# Design review: a nanobody against a Nocardia terrae STAS domain protein

The target was a STAS domain-containing protein from Nocardia terrae, and the sequence used may represent a single domain of it.

Target sequence: MKALVPIMITSRSARDQLSAAAISSNQPPRCAFTGELDICNCDSFRAQLSDSLPIGGALVVDLHAVTFFSLNALQVLLEVQRLAEVRQCDLMVVGSRCVDRVLDVTGAAAEFTLLHYIPN

The site combined the target's C-terminal loop with nearby strands, helices and part of a loop nearer the N terminus. The binder was a 126-residue nanobody.

Starting sequence: EVQLLESGGGLVQAGDSLRLSCAASGRTSRIYAMGWFRQAPGKEREFVAAIDLILGSTYYADSVKGRFTISRDNAKNTVYLQMNSLKPEDTAIYYCAAKLIGPKGQRTEFDDYDYWGQGTQVTVSS

Computed backbone of the complex, before any changes:
């Protein structure tokens, strides 16, 4: 089993270490993940989302580079959605083909604000 | 409700530059994307450029890539279209449009904008 390597991505590009990248204060924080989200890393997935979830405002959960999305990972995402509602935080999810398929097949898509990923 | 007000249109000569502005007012907190479209007389409205206000991505029609730049003002709900190296075929009414974040379960798409401005005329003479 390949371990998930979670990556936190802000709204800045890799070349953008200067203050210009940070000028977009209107963009919400973004948590980004790549690879597989399964039972082996669900505790890490939960912890990173919970730690990143603000009170009020918004959080983007960026799963566009996720290549496998388990029912265990879906349960984590649902738990974080409920916590976001308590904290009055707008949780926004960017899916991938596999994530979207799981959300659609389970009917869980109705629980989330879903964004379309459009690479630049 | 969201209201969009375009400005900056006018008559210029080929090769000139022009900057369009679109100010959004009303319930702007749920705006996901803003974009520019144009319509020349007798033609269908066509996409020009768009910016995703949540993720920061920009999009351009092939006909304007390298010449037009879409940007936003971080301090205001205003989007700009910088148009350089203008050509007579850029002559059109330019419309600003805004797309809101959709309800839960509905994926937000770039292709169906919710609010439109009244347009601003850009005329490029040869």
């Amino acid at each position: 089993m390949k371990a998930l390597v979670p990556i936190m991505i802000t709204s800045r590009s890799a070349r953008d270490q200067l203050s210009a990248a940070a000028i977009s204060s209107n963009q919400p924080p973004r948590c980004a993940f790549t690879g597989e989200l399964d039972i082996c890393n669900c505790d890490s997935f939960r912890a990173q989302l919970s730690d990143s979830l603000p009170i009020g405002g918004a959080l983007v959960v960026d799963l566009h580079a996720v290549t496998f999305f388990s029912l265990n990972a879906l349960q984590v995402l649902l738990e974080v959605q409920r916590l976001a509602e308590v904290r009055q935080c707008d949780l926004m999810v960017v899916g991938s083909r596999c994530v979207d398929r799981v959300l659609d097949v389970t009917g869980a898509a109705a629980e989330f604000t879903l964004l379309h990923y459009i690479p630049n | 409700e969201v209201q969009l007000l375009e400005s900056g249109g006018g008559l210029v000569q080929a090769g000139d530059s022009l900057r369009l502005s679109c100010a959004a007012s009303g319930r702007t907190s749920r705006i996901y994307a803003m974009g520019w479209f144009r319509q020349a007389p007798g033609k269908e409205r066509e996409f020009v450029a768009a910016i995703d206000l949540i993720l920061g991505s920009t999009y351009y029609a092939d006909s304007v890539k390298g010449r037009f730049t879409i940007s936003r003002d971080n301090a205001k709900n205003t989007v700009y279209l910088q148009m350089n190296s203008l050509k007579p075929e850029d002559t059109a009414i330019y419309y600003c449009a805004a797309k809101l974040i959709g309800p839960k379960g509905q994926r937000t798409e770039f292709d169906d904008y919710d609010y439109w401005g009244q347009g601003t005329q850009v005329t490029v003479s040869s």

Every structure and binding effect described here was predicted by computation, not measured. Numbering is sequential along each chain and follows no antibody scheme. Each round was built on and compared with the baseline, the best design up to that point.

## Round 1

Substituting G to M at position 105 and T to I at position 108 was predicted to be severely damaging. These CDR3 residues had formed backbone-to-backbone hydrogen bonds, G105 with target A109 and F112, and T108 with target L114. The variant had no reliable pose. A side chain at 105 may have obstructed the close approach of the backbones, although neither substitution was tested alone.

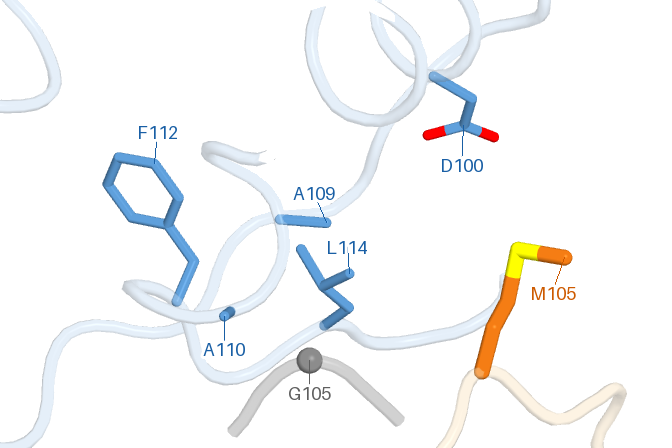
G to M at position 105, overlaid on the baseline pose, with the old residue gray, the new one orange and target D100, A109, A110, F112 and L114 blue. Each close-up shows one of several predicted models, with close polar atoms joined by dashes; the text follows the consensus of the predictions, so the two can differ.

## Round 2

Y to W at position 59 was predicted to be tolerated, with no real gain, so the baseline stood. In CDR2, Y59 had packed against target I118 and hydrogen-bonded to its backbone. Tryptophan kept only the packing, suggesting that the bond was dispensable or that the larger ring compensated.

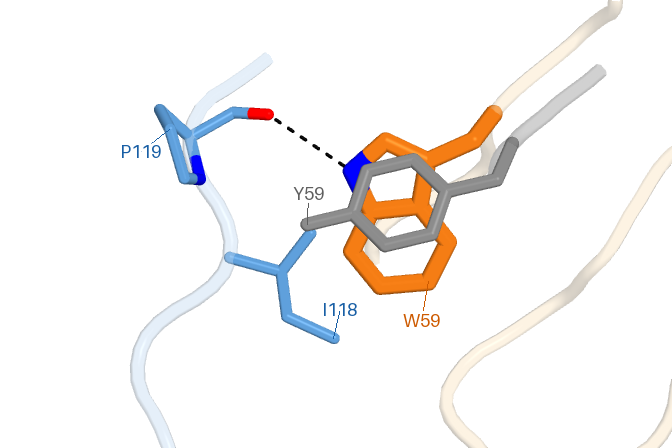
Y to W at position 59, beside target I118 and P119.

## Round 3

I to N at position 54, in CDR2, was predicted to be damaging. Isoleucine had rested against target P28 and L115. Asparagine retained both, reached target V60 and made a backbone hydrogen bond to target Q27, while binder L55 gained contact with target Y117. These additions did not explain the decline, though burying a polar amide among nonpolar residues may have been costly.

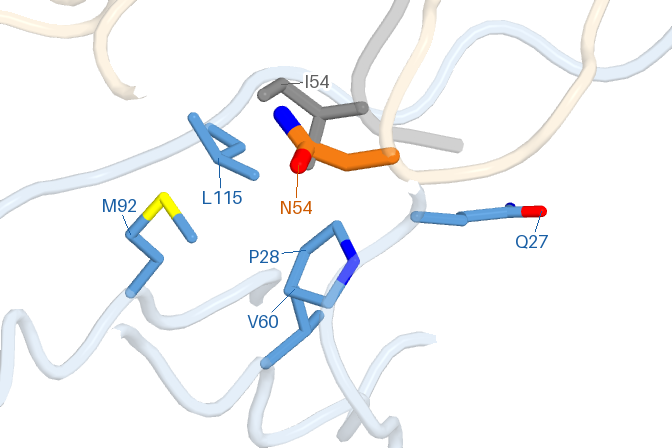
I to N at position 54, among target Q27, P28, V60, M92 and L115.

## Round 4

Pairing G to L at position 56 with G to M at position 105 was predicted to be highly damaging. Binder G56 had only grazed target Q27, whereas G105 had bonded to the target backbone at A109 and F112. No dependable complex emerged. The methionine shared with round 1 cast suspicion on position 105 without isolating it.

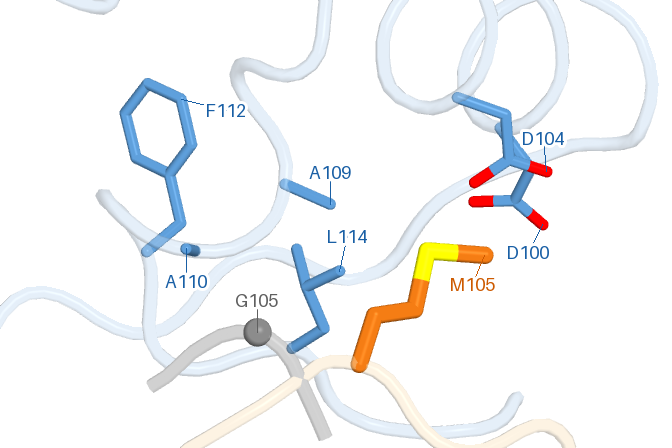
G to M at position 105, with target D100, D104, A109, A110, F112 and L114.

## Round 5

Together, Y to W at position 59, I to E at position 101 and G to N at position 105 were predicted to be severely damaging. The variant could not be placed with confidence. Tryptophan alone had been tolerated, so the likelier causes were the lost glycine and the new charge at 101, where isoleucine had lightly touched target M92 and T113.

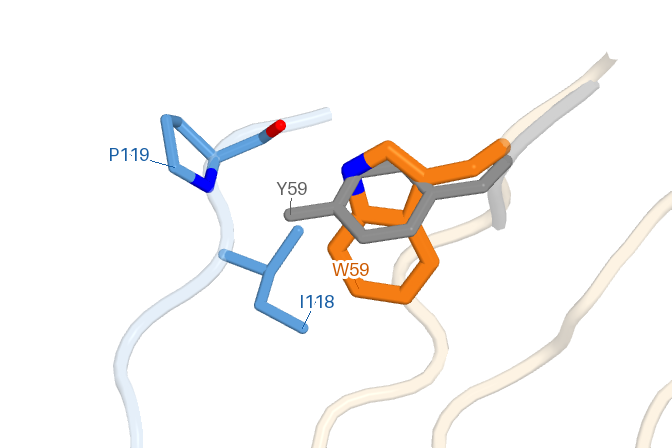
Y to W at position 59, overlaid on the baseline pose near target I118 and P119.

## Round 6

This round combined L to D at position 55, Y to M at position 59 and K to V at position 104, and was predicted to be very damaging. Binder L55 had packed against target V94, Y59 against target I118, and K104 had formed a salt bridge with target E85. No credible pose remained. Charging a hydrophobic contact, removing a ring and losing an ion pair could each have contributed.

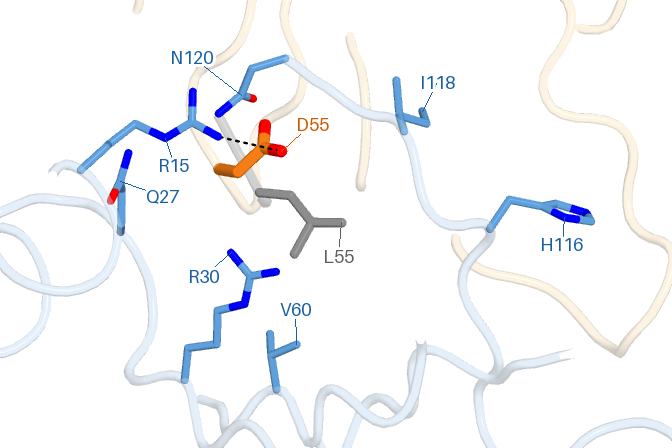
L to D at position 55, with target residues including Q27, R30, V60 and H116.

## Round 7

T to A at position 58 was predicted to be neutral and was not kept. Both residues only brushed target N120. Elsewhere, binder framework residue N74 lost its backbone hydrogen bond to target N26 at no evident cost.

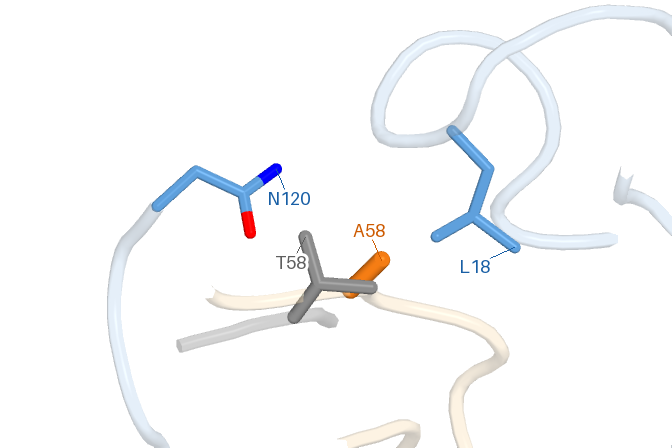
T to A at position 58, near target L18 and N120.

## Round 8

Y to F at position 32, Q to K at position 106 and E to D at position 109 were jointly predicted to be advantageous, and all entered the baseline. In CDR1, F32 stayed against target L115 but, lacking the hydroxyl, lost the bond to the backbone of target H116. In CDR3, the shorter D109 packed against target H116, which glutamate had scarcely reached, while position 106 remained at the fringe of target L114. Binder T108 lost a hydrogen bond to target L114, though their backbones stayed paired. Closer packing at 109 may have helped, but no single substitution could be credited.

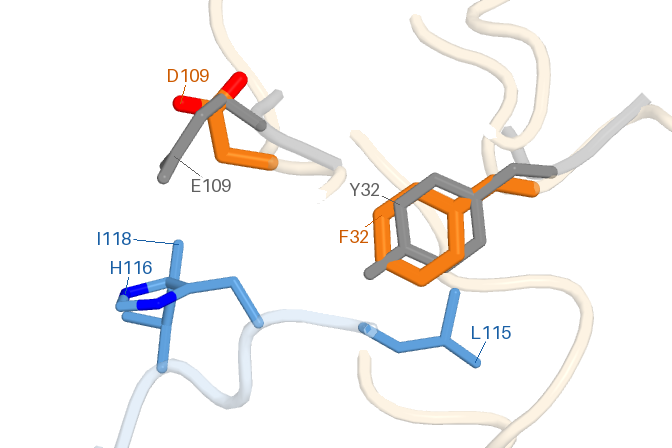
Y to F at position 32 and E to D at position 109, with target L115, H116 and I118.

## Round 9

The prediction for K to Y at position 104, R to L at position 107 and T to V at position 108 was a severely damaging effect. Binder K104 had formed a salt bridge with target E85, and R107 with target D100 and D104. Binder T108 had paired with the target backbone at L114 and H116. The variant lacked a trustworthy pose, plausibly because those acidic helix residues had lost their positive partners.

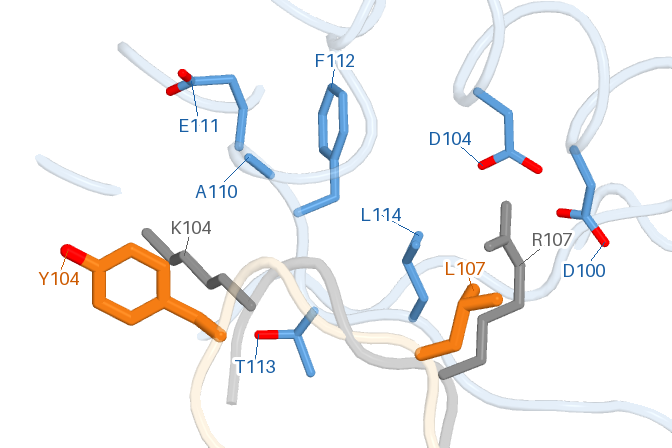
K to Y at position 104 and R to L at position 107, overlaid on the baseline pose near target D100, D104, E111, F112 and L114.

## Round 10

On its own, L to V at position 100 was predicted to be damaging. Neither residue contacted the target consistently, so the interface offered no explanation. The shorter, beta-branched valine may have supported the shape of CDR3 less well.

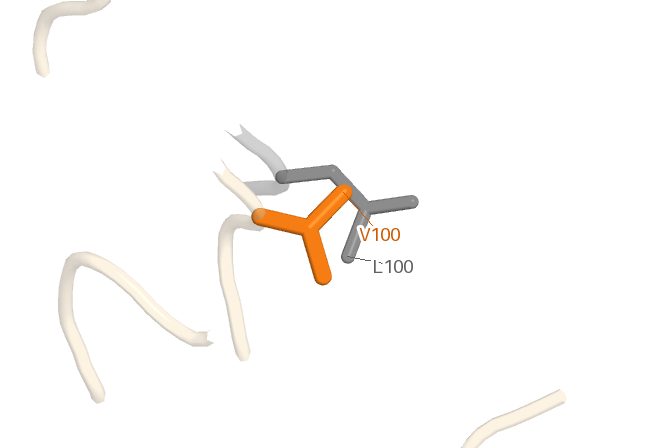
L to V at position 100, with no target residue near enough to draw.

## Round 11

L to I at position 53, S to T at position 57 and G to M at position 102 were predicted to be damaging as a set. Binder position 53 still skimmed target Q27, and T57 extended a faint contact with target Y117 to I118 and N120. Binder M102 lost glycine's slight contact with target T113, while T108 regained its bond to target L114. These small shifts left the cause unclear.

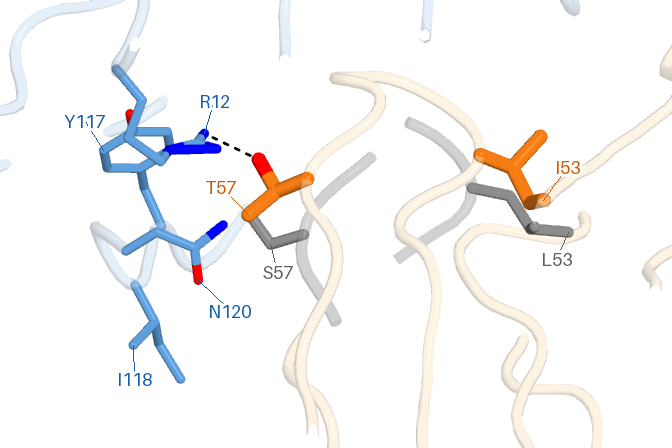
S to T at position 57 and L to I at position 53, with target R12, Y117, I118 and N120.

## Round 12

Combining F to V at position 32, G to W at position 105 and F to K at position 110 was predicted to be highly damaging. The binder's rings at 32 and 110 had covered target L115 and I118, respectively, and the variant found no reliable pose. Lost aromatic packing, bulk at the backbone-bonded position 105, or both could have been responsible.

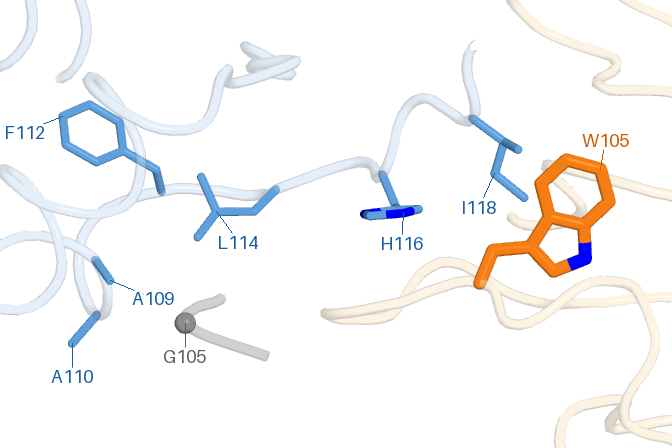
G to W at position 105, overlaid on the baseline pose with target residues including A109, A110, F112 and L114.

## Round 13

T to D at position 58 was predicted to be tolerated but no better, leaving the baseline unchanged. A marginal contact with target N120 became a backbone hydrogen bond. As with alanine in round 7, the identity of this side chain appeared to matter little.

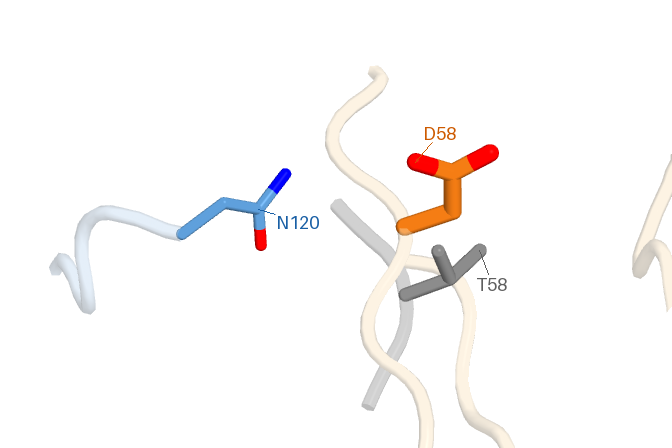
T to D at position 58, beside target N120.

## Round 14

S to P at position 57 was predicted to be advantageous and was carried forward. Serine had lightly touched target Y117, and proline made similarly slight contact with target N120, so contacts did not account for the gain. Proline restricts the backbone and may have steadied CDR2 in a suitable shape.

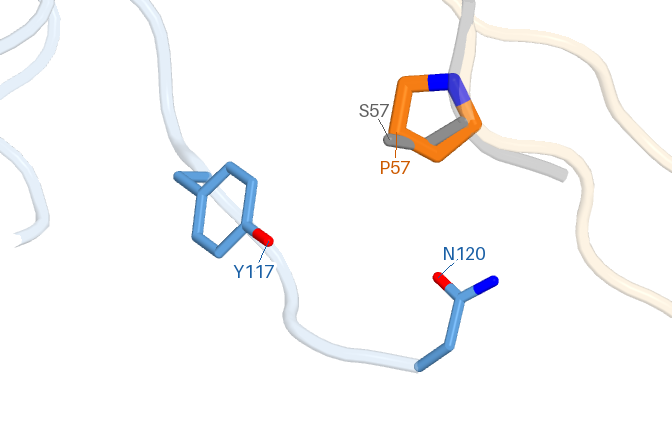
S to P at position 57, near target Y117 and N120.

## Round 15

L to I at position 55, I to V at position 101 and K to R at position 104 were together predicted to be severely damaging. In the baseline, binder L55 had packed against target R30 and V94, and I101 against target L115. Binder K104 had lain along target E111 and F112 while pairing with E85. The variant had no convincing pose despite its similar chemistry, suggesting that shape or length mattered at one or more of these positions.

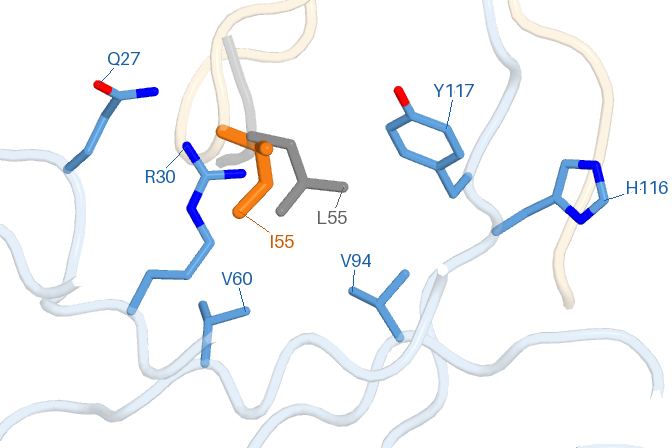
L to I at position 55, overlaid on the baseline pose with target Q27, R30, V60, V94, H116 and Y117.

## Round 16

D to Y at position 109 with F to Y at position 110 was predicted to be advantageous, and both joined the baseline. The tyrosines retained the packing against target H116 and I118, respectively, and binder L55 and P57 both settled against target Y117. A ring at 109 may have offered the histidine a broader surface, but the two substitutions were not separated.

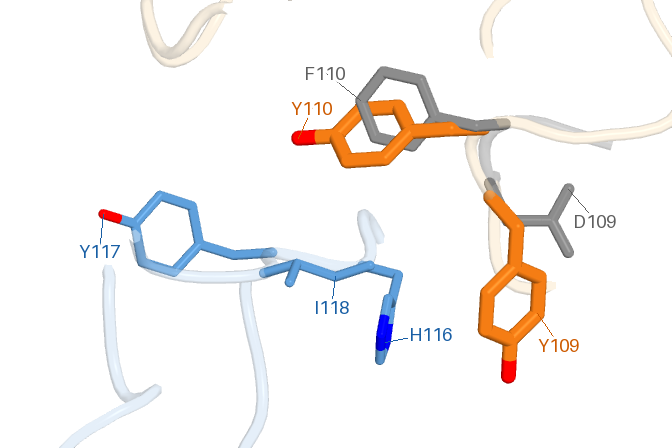
F to Y at position 110 and D to Y at position 109, with target H116, Y117 and I118.

## The resulting design

The round 16 design was the best overall, with a confidently modelled interface and a large predicted advantage over the start. Its net substitutions were Y to F at position 32, S to P at position 57, Q to K at position 106, E to Y at position 109 and F to Y at position 110.

Final sequence: EVQLLESGGGLVQAGDSLRLSCAASGRTSRIFAMGWFRQAPGKEREFVAAIDLILGPTYYADSVKGRFTISRDNAKNTVYLQMNSLKPEDTAIYYCAAKLIGPKGKRTYYDDYDYWGQGTQVTVSS

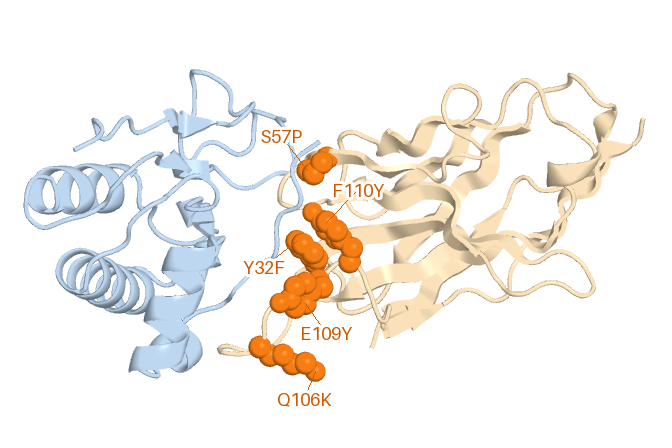
The whole final complex, with the target pale blue, the binder pale orange and side chains that differ from the start as orange spheres.

## What the predictions favored

The predictions favored a CDR3 that paired with the target backbone through G105 and T108 and met the target's acidic helix residues with K104 and R107. Nonpolar binder residues F32, I54 and I101 surrounded target L115, and binder L55 covered target V94 and Y117. Aromatic binder residues at 59 and 110 suited target I118, and binder Y109 lay against target H116. Proline at binder position 57 and leucine at 100 were preferred, possibly for loop shape, while 58 accepted both alternatives tried. Binder R30 formed a salt bridge with target D90 but was never varied.

The predictions argued against asparagine at binder position 54 and valine at 100. Every variant that replaced binder G105 or K104, even with arginine at 104, lost its reliable pose. Those substitutions always came with others, so their individual costs remained unknown, but keeping both residues was the best-supported choice.